Side-chain swaps in a minibinder against an Actinomycetota protein

The target was a pyridoxamine 5'-phosphate oxidase N-terminal domain-containing protein from Actinomycetota.

Target sequence: MGIELTQEVSGRLASDHYGWLTTVAKSGQPVPRLIWFYFDGADLTVYSMPKAAKVAHILQRPHVSLNLDSDGNGGGIIVVGGTADVAATDVDCREDEPYWAKYRDDAAEFGLTEAMASYSTRLKITPTRVWTTPTG

Its binding site spanned helices, strands and loops, and a 67-residue minibinder lay across it with two helices.

Starting binder: NDDDDEYARILAERRRIAARIIRWGRRLIRSGRGTPRLVRRIVAIVFFLLDDNETPAEQRALRELLQ

A model of the two together, with the target as the first chain:
Amino acid sequence: MGIELTQEVSGRLASDHYGWLTTVAKSGQPVPRLIWFYFDGADLTVYSMPKAAKVAHILQRPHVSLNLDSDGNGGGIIVVGGTADVAATDVDCREDEPYWAKYRDDAAEFGLTEAMASYSTRLKITPTRVWTTPTG
Amino acid sequence: NDDDDEYARILAERRRIAARIIRWGRRLIRSGRGTPRLVRRIVAIVFFLLDDNETPAEQRALRELLQ
Repeated sequence: MGIELTQEVSGRLASDHYGWLTTVAKSGQPVPRLIWFYFDGADLTVYSMPKAAKVAHILQRPHVSLNLDSDGNGGGIIVVGGTADVAATDVDCREDEPYWAKYRDDAAEFGLTEAMASYSTRLKITPTRVWTTPTG
Repeated sequence: NDDDDEYARILAERRRIAARIIRWGRRLIRSGRGTPRLVRRIVAIVFFLLDDNETPAEQRALRELLQ
């Protein structure tokens, strides 16, 4: 089900802090939302509030798309197609060491450290397709 | 119902945090310390924090920061 990603794509997934995750509502409407994510070399981990729309969407329609920012001139575009799963509920994302190592400074800077406790649903995204442009 | 009340409290807290971050962004711009990179990070954090709950007023406030 998953695919092997190139070293370039894997590096971007490791280093970029934000992505746009598009899920599909019951109506069929694609809904993009800005997310934090951690890439472990194969799959992506996202933490969400349990009642967020994206959680309800993926339970019924698991195909998703994730895109990263480009360089602003069309270079370095990365779009990942895949499937999403609820991997755990009632967990504390701050105890997921690789994830928290990536985001704890952002959370502290914006005063979000305690608020992140409410992002207690772990989602797993399995990449199945990738579209890219070269960096410029 | 108790779950709905808890979720409402969480959303209210997130909205208060978002408002504080937006006010901070405005102060940075007024003082000349709001680099484009920092302002974009503020906008991204507010989008992340509010998820699919941003109001039209919040959307306008974010657009104004980017101008």

The target offered a hydrophobic surface that included Trp36, Phe110, Leu112, Met116 and Tyr119. Acidic Asp106 and Glu109 faced the binder's second helix, while basic Arg33 and Lys54 faced the loop after it. All structures and binding effects here came from computation, and none was measured. Each design was made from, and compared with, the best one so far, called the reference.

1. L38N and F48A changed the second helix, where Leu38 grazed the target's Glu109 and Phe48 nestled against its Ile35, Trp36, Met116 and Tyr119. Computed binding went down. No reliable pose emerged. Losing the large ring was a plausible cause, although the two swaps were not separated.

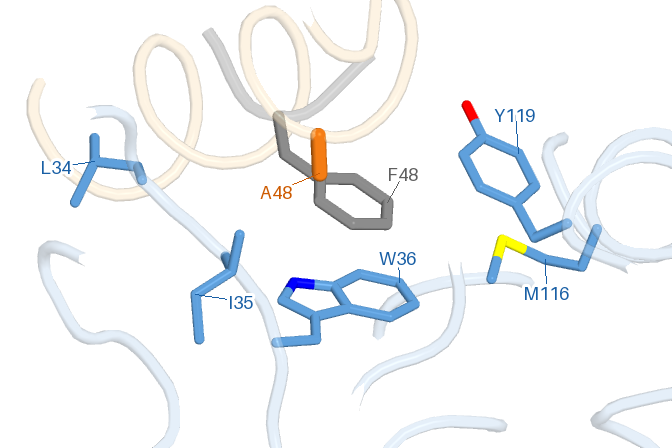
F48A is shown with the old side chain gray, the new one orange and target residues, including Trp36 and Tyr119, blue. Throughout, dashed lines are the polar contacts of just the one model drawn; the description keeps to bonds found in a majority of the models.

2. I17F and I21Y put aromatic rings on the first helix. Ile17 had brushed the target's Phe110, Gly111, Leu112 and Ala115, and Ile21 had rested on Phe110. The pair was predicted to be very damaging. The binder could not be placed with confidence, perhaps because one or both rings crowded this patch.

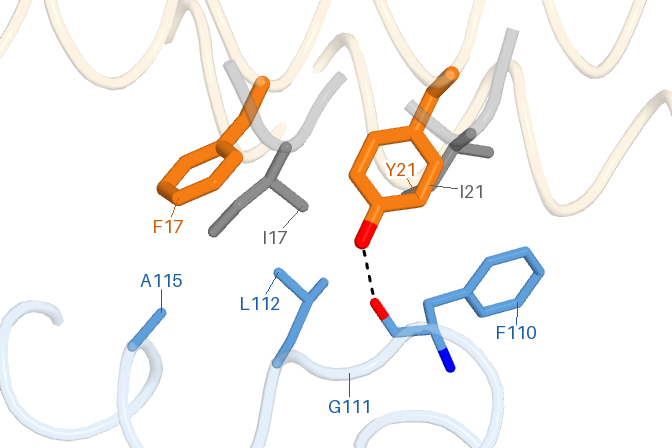
I17F and I21Y are shown beside target Phe110, Gly111, Leu112 and Ala115.

3. I21L exchanged the isoleucine lying against target Phe110 for its isomer. Computed binding went up, and this design became the reference. Leu21 kept the contact, and the binder's Ile42 now met Phe110 too. Moving the branch one carbon outward may have let both helices settle around the ring.

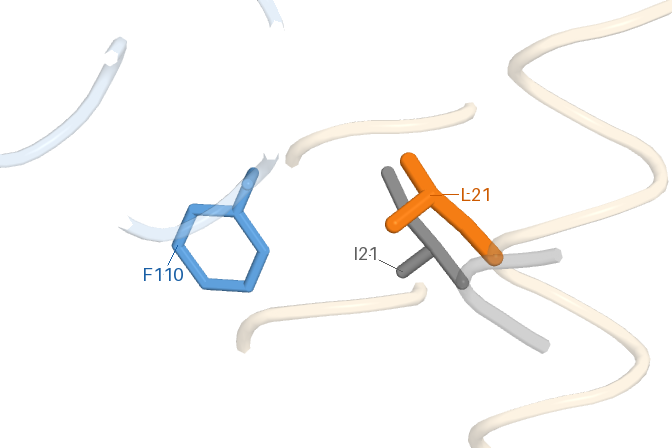
I21L is shown beside target Phe110.

4. R41I replaced a second-helix arginine that formed salt bridges with target Asp106 and Glu109 and leaned on Phe110. Computed binding fell sharply. Ile41 still touched the ring but could not pair with the acids, which probably mattered. The binder's Arg20, Ile42 and Asp51 also lost contacts.

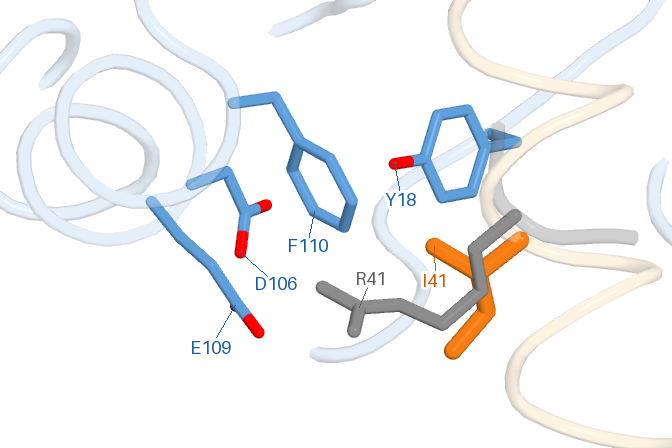
R41I is shown with target Tyr18, Asp106, Glu109 and Phe110.

5. L49N put an amide where the second helix's Leu49 met target Leu112. The swap was predicted to be severely damaging. It gave no trustworthy pose, but a polar group would be expected to shed water at this greasy spot and get little in return.

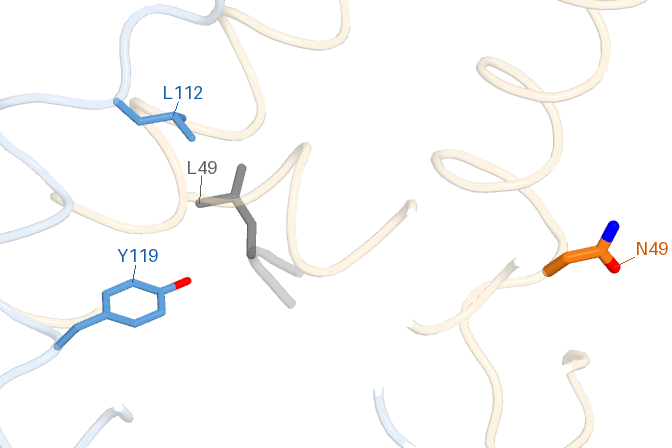
L49N is laid onto the earlier design's pose, near target Leu112 and Tyr119.

6. D51Y altered the loop after the second helix, where Asp51 made salt bridges with target Arg33 and Lys54 and a backbone hydrogen bond to Arg33. Computed binding went down. Tyr51 lay against the target's Pro32 and Arg33 and hydrogen-bonded to the Pro32 backbone. That apparently did not repay the lost charge pairs, which included one from the binder's Glu54.

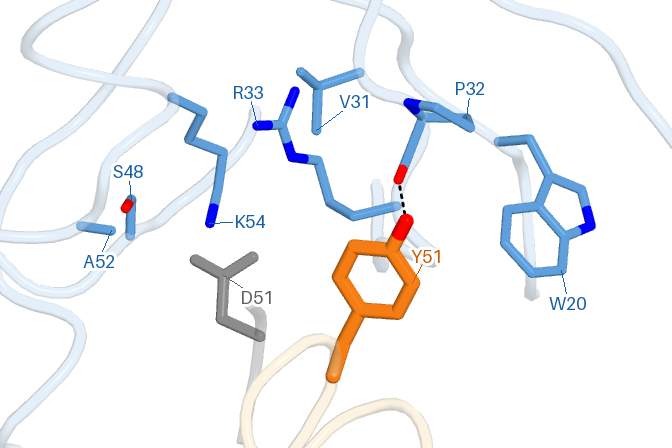
D51Y is shown among target residues including Pro32, Arg33 and Lys54.

7. L21F enlarged the first-helix leucine resting on target Phe110. This was predicted to be damaging. Phe21 still reached the ring, but the binder's Arg14 and Arg20 each lost a hydrogen bond, and its Arg41 lost the bridge to target Asp106. The extra bulk may have nudged the binder out of position.

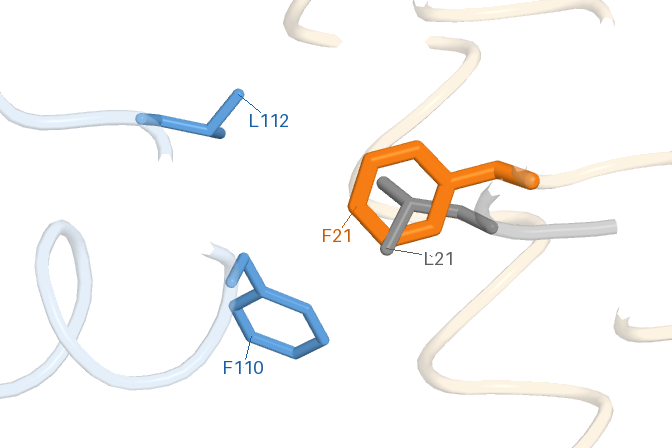
L21F is shown next to target Phe110 and Leu112.

8. D51W set tryptophan in place of the loop aspartate paired with target Arg33 and Lys54. Computed binding dropped steeply, and the binder's placement was uncertain. As with tyrosine, the negative charge was gone, and the larger ring was perhaps harder to fit.

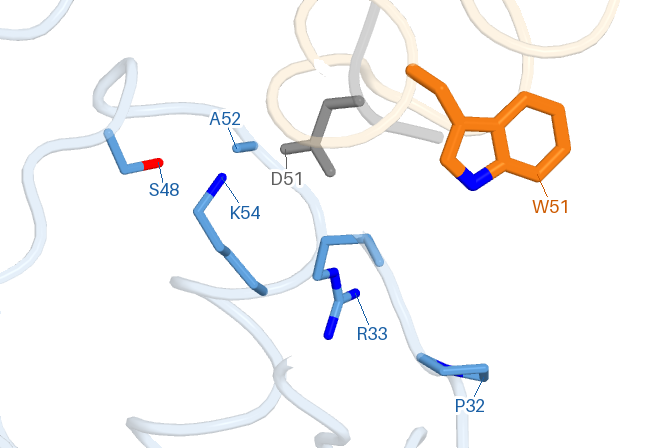
D51W is shown near target Pro32, Arg33 and Lys54.

9. Y7E and L49D added an acid to each helix. Tyr7 had lain against target Met49 and Lys51, and Leu49 against target Leu112. Together the swaps were predicted to be highly damaging, and no dependable pose resulted. Design 5 suggested that a polar residue at position 49 could explain this, leaving the effect of Y7E unknown.

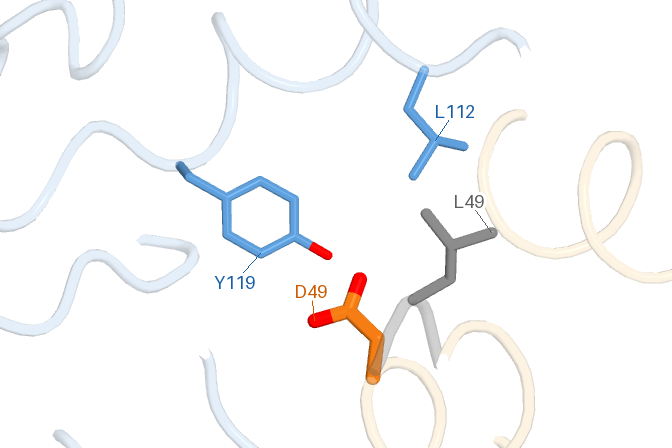
L49D is overlaid on the earlier design's pose, beside target Leu112 and Tyr119.

10. R41M substituted a long, neutral side chain for the arginine bridging target Asp106 and Glu109. Computed binding declined. Met41 kept contact with target Phe110, so it seemed to mimic arginine's hydrocarbon stem while offering nothing in place of the charged tip.

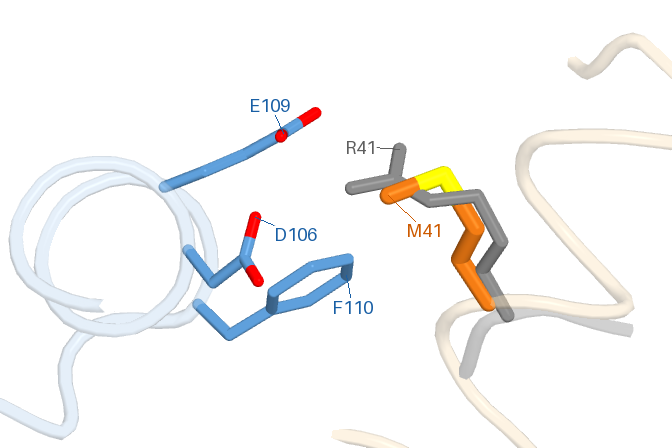
R41M is shown with target Asp106, Glu109 and Phe110.

11. R41H traded the same salt-bridging arginine for histidine. The change was predicted to be damaging. His41 hydrogen-bonded to target Tyr18 and touched both that ring and Phe110. Being shorter and mostly uncharged, it was probably a poor partner for the two acids.

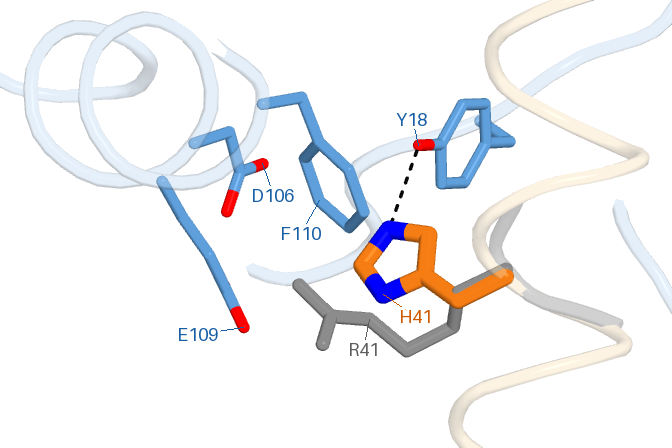
R41H is shown among target Tyr18, Asp106, Glu109 and Phe110.

12. R41F placed a phenyl ring where arginine had engaged target Asp106, Glu109 and Phe110. Computed binding went far down. Only the Phe110 contact survived at this position, and the binder's Ile42 and Ile45 came away from Phe110 and Leu112, respectively. A rigid ring may have disturbed the packing as well as removing the charge.

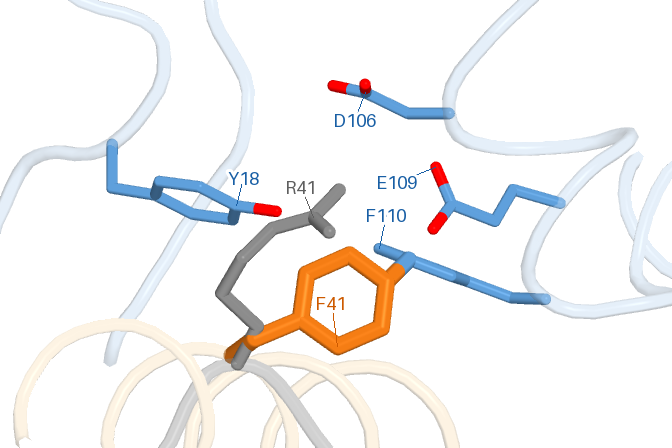
R41F is shown facing target Tyr18, Asp106, Glu109 and Phe110.

13. D3Q neutralized an aspartate in the binder's opening loop that only skimmed target Lys51. It was predicted to be tolerated, with about the same binding, and the reference stayed. Gln3 made equally faint contact, suggesting that this position contributed little.

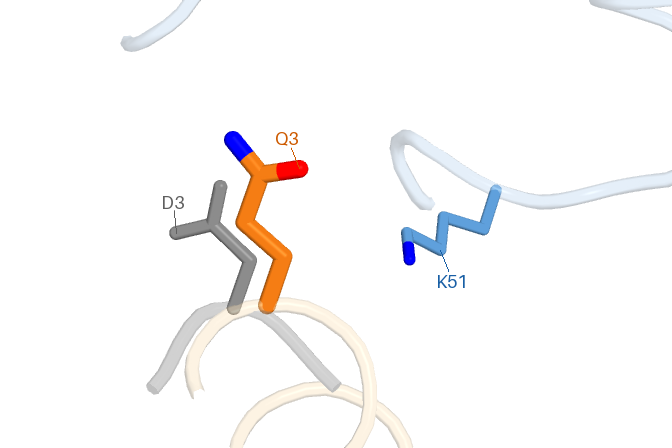
D3Q is shown near target Lys51.

14. L38I and L49I changed two second-helix leucines, which in the reference touched target Phe110 and Leu112, respectively. Computed binding held about steady, and neither swap was kept. Both contacts persisted, while the binder's Ile17 gained packing against Leu112 and its Arg14 lost a hydrogen bond to target Tyr119. Staying hydrophobic at a similar size appeared to be enough.

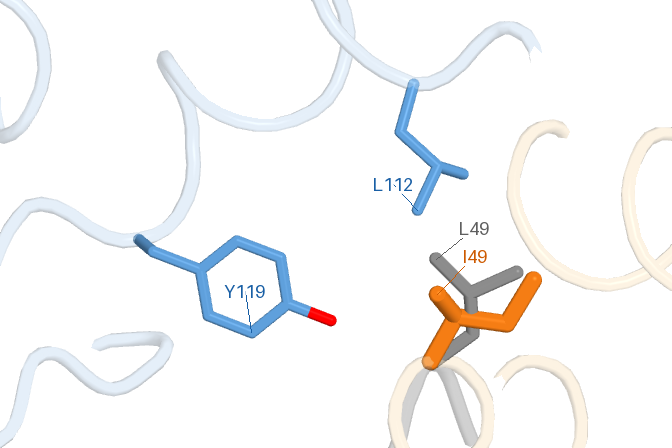
L49I is shown beside target Leu112 and Tyr119.

15. R41W and F48L replaced both the arginine paired with target Asp106 and Glu109 and the ring seated among target Ile35, Trp36, Met116 and Tyr119. The combination was predicted to be very damaging. Trp41 lay against the target's Glu109 and Phe110 without salt bridges. Leu48 retained a backbone hydrogen bond to Tyr119 but packed against Trp36 alone. Either loss could have contributed.

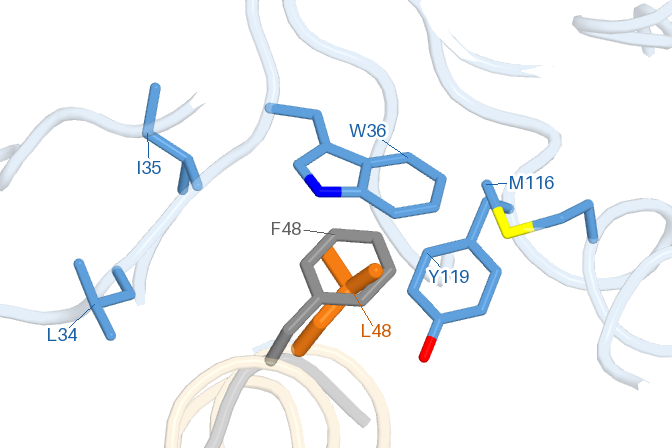
F48L is shown with target Ile35, Trp36, Met116 and Tyr119.

16. L21Y brought tyrosine to the first-helix position touching target Phe110, this time as a lone swap. Computed binding plunged, with no convincing pose. Alongside design 7, this suggested that position 21 had little room for a ring and less for one bearing a hydroxyl.

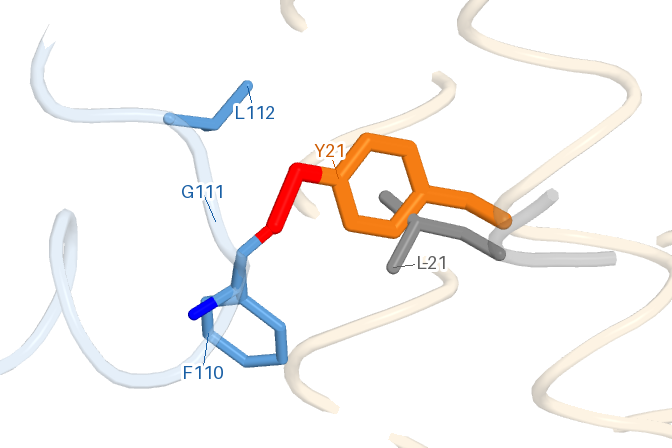
L21Y is shown next to target Phe110, Gly111 and Leu112.

17. F48T put a small polar residue in place of the ring contacting target Ile35, Trp36, Met116 and Tyr119. Computed binding went down. Thr48 preserved the backbone hydrogen bond to Tyr119 but none of the packing, implying that the ring itself was valuable.

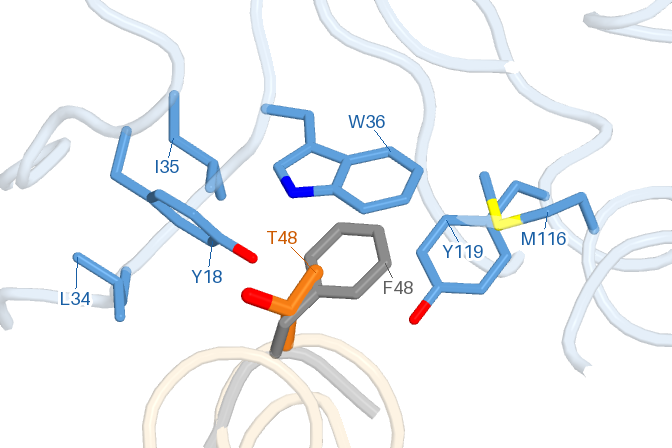
F48T is shown among target residues including Ile35, Trp36, Met116 and Tyr119.

18. F47R introduced a charge on the second helix, where Phe47 rested on target Leu34. The swap was predicted to be advantageous and joined I21L in the reference. Arg47 lay against both Trp20 and Leu34 of the target, possibly helped by attraction between its charge and the tryptophan ring. The binder's Tyr7, Ile10 and Asp52 gained contacts, while its Asp51 and Glu54 each lost a link to target Arg33, so the benefit may not have been purely local.

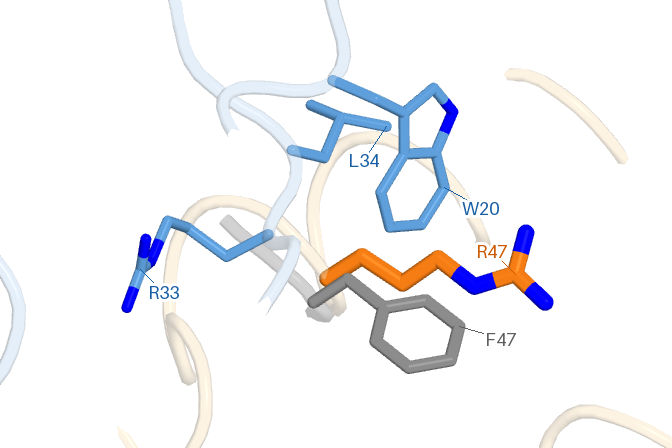
F47R is shown with target Trp20, Arg33 and Leu34.

19. R14N and D52G shortened two side chains. Arg14, on the first helix, had hydrogen-bonded to target Ser118 and Tyr119, and the loop's Asp52 had touched target Val31 and formed a salt bridge with Arg33. Computed binding rose, and both swaps were kept. Asn14 held a hydrogen bond to Tyr119, while Gly52 scarcely reached Arg33. The binder's Glu6 and Ile10 gained contact with target Pro50, as did its Leu38 with Phe110. The thinner contacts at the swapped positions did not explain the gain, and neither swap could be credited alone.

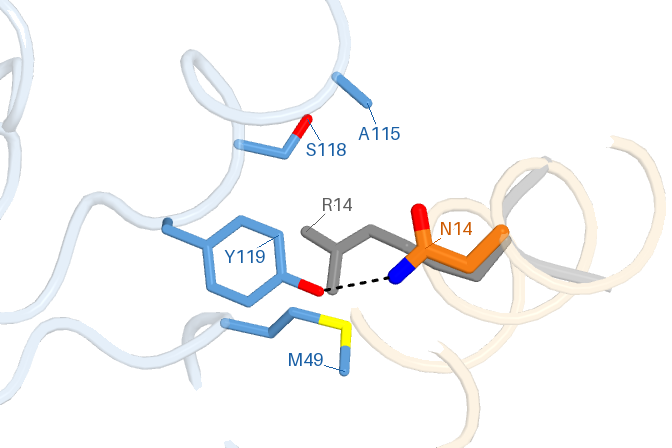
R14N is shown near target Met49, Ala115, Ser118 and Tyr119.

Design 19 was the best overall, carrying R14N, I21L, F47R and D52G. Its predicted binding was far better than that of the start, and its interface was modelled with confidence.

Final binder: NDDDDEYARILAENRRIAARLIRWGRRLIRSGRGTPRLVRRIVAIVRFLLDGNETPAEQRALRELLQ

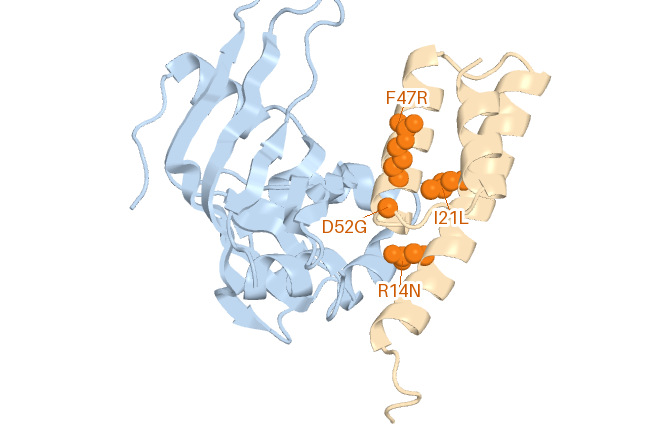
The final complex is shown with the target pale blue, the binder pale orange and side chains that differ from the start as orange spheres.

Against this target, the predictions favored a hydrophobic center with matched charges at its edges. At the binder's center, they favored phenylalanine at 48 for the patch around target Trp36 and Tyr119, leucine or isoleucine at 49 for Leu112, and leucine at 21 for Phe110. The binder's Trp24, Leu38, Ile42 and Ile45 also gathered around Phe110. At the edges, they favored Arg41 opposite target Asp106 and Glu109, Asp51 opposite target Lys54, and Arg47 along target Trp20 and Leu34. The binder's Asn14 and Gly52 were supported only as a pair. The changes to avoid, by these predictions, were aromatic rings at 21 or 51, smaller residues at 48, polar residues at 49, and uncharged replacements for Arg41.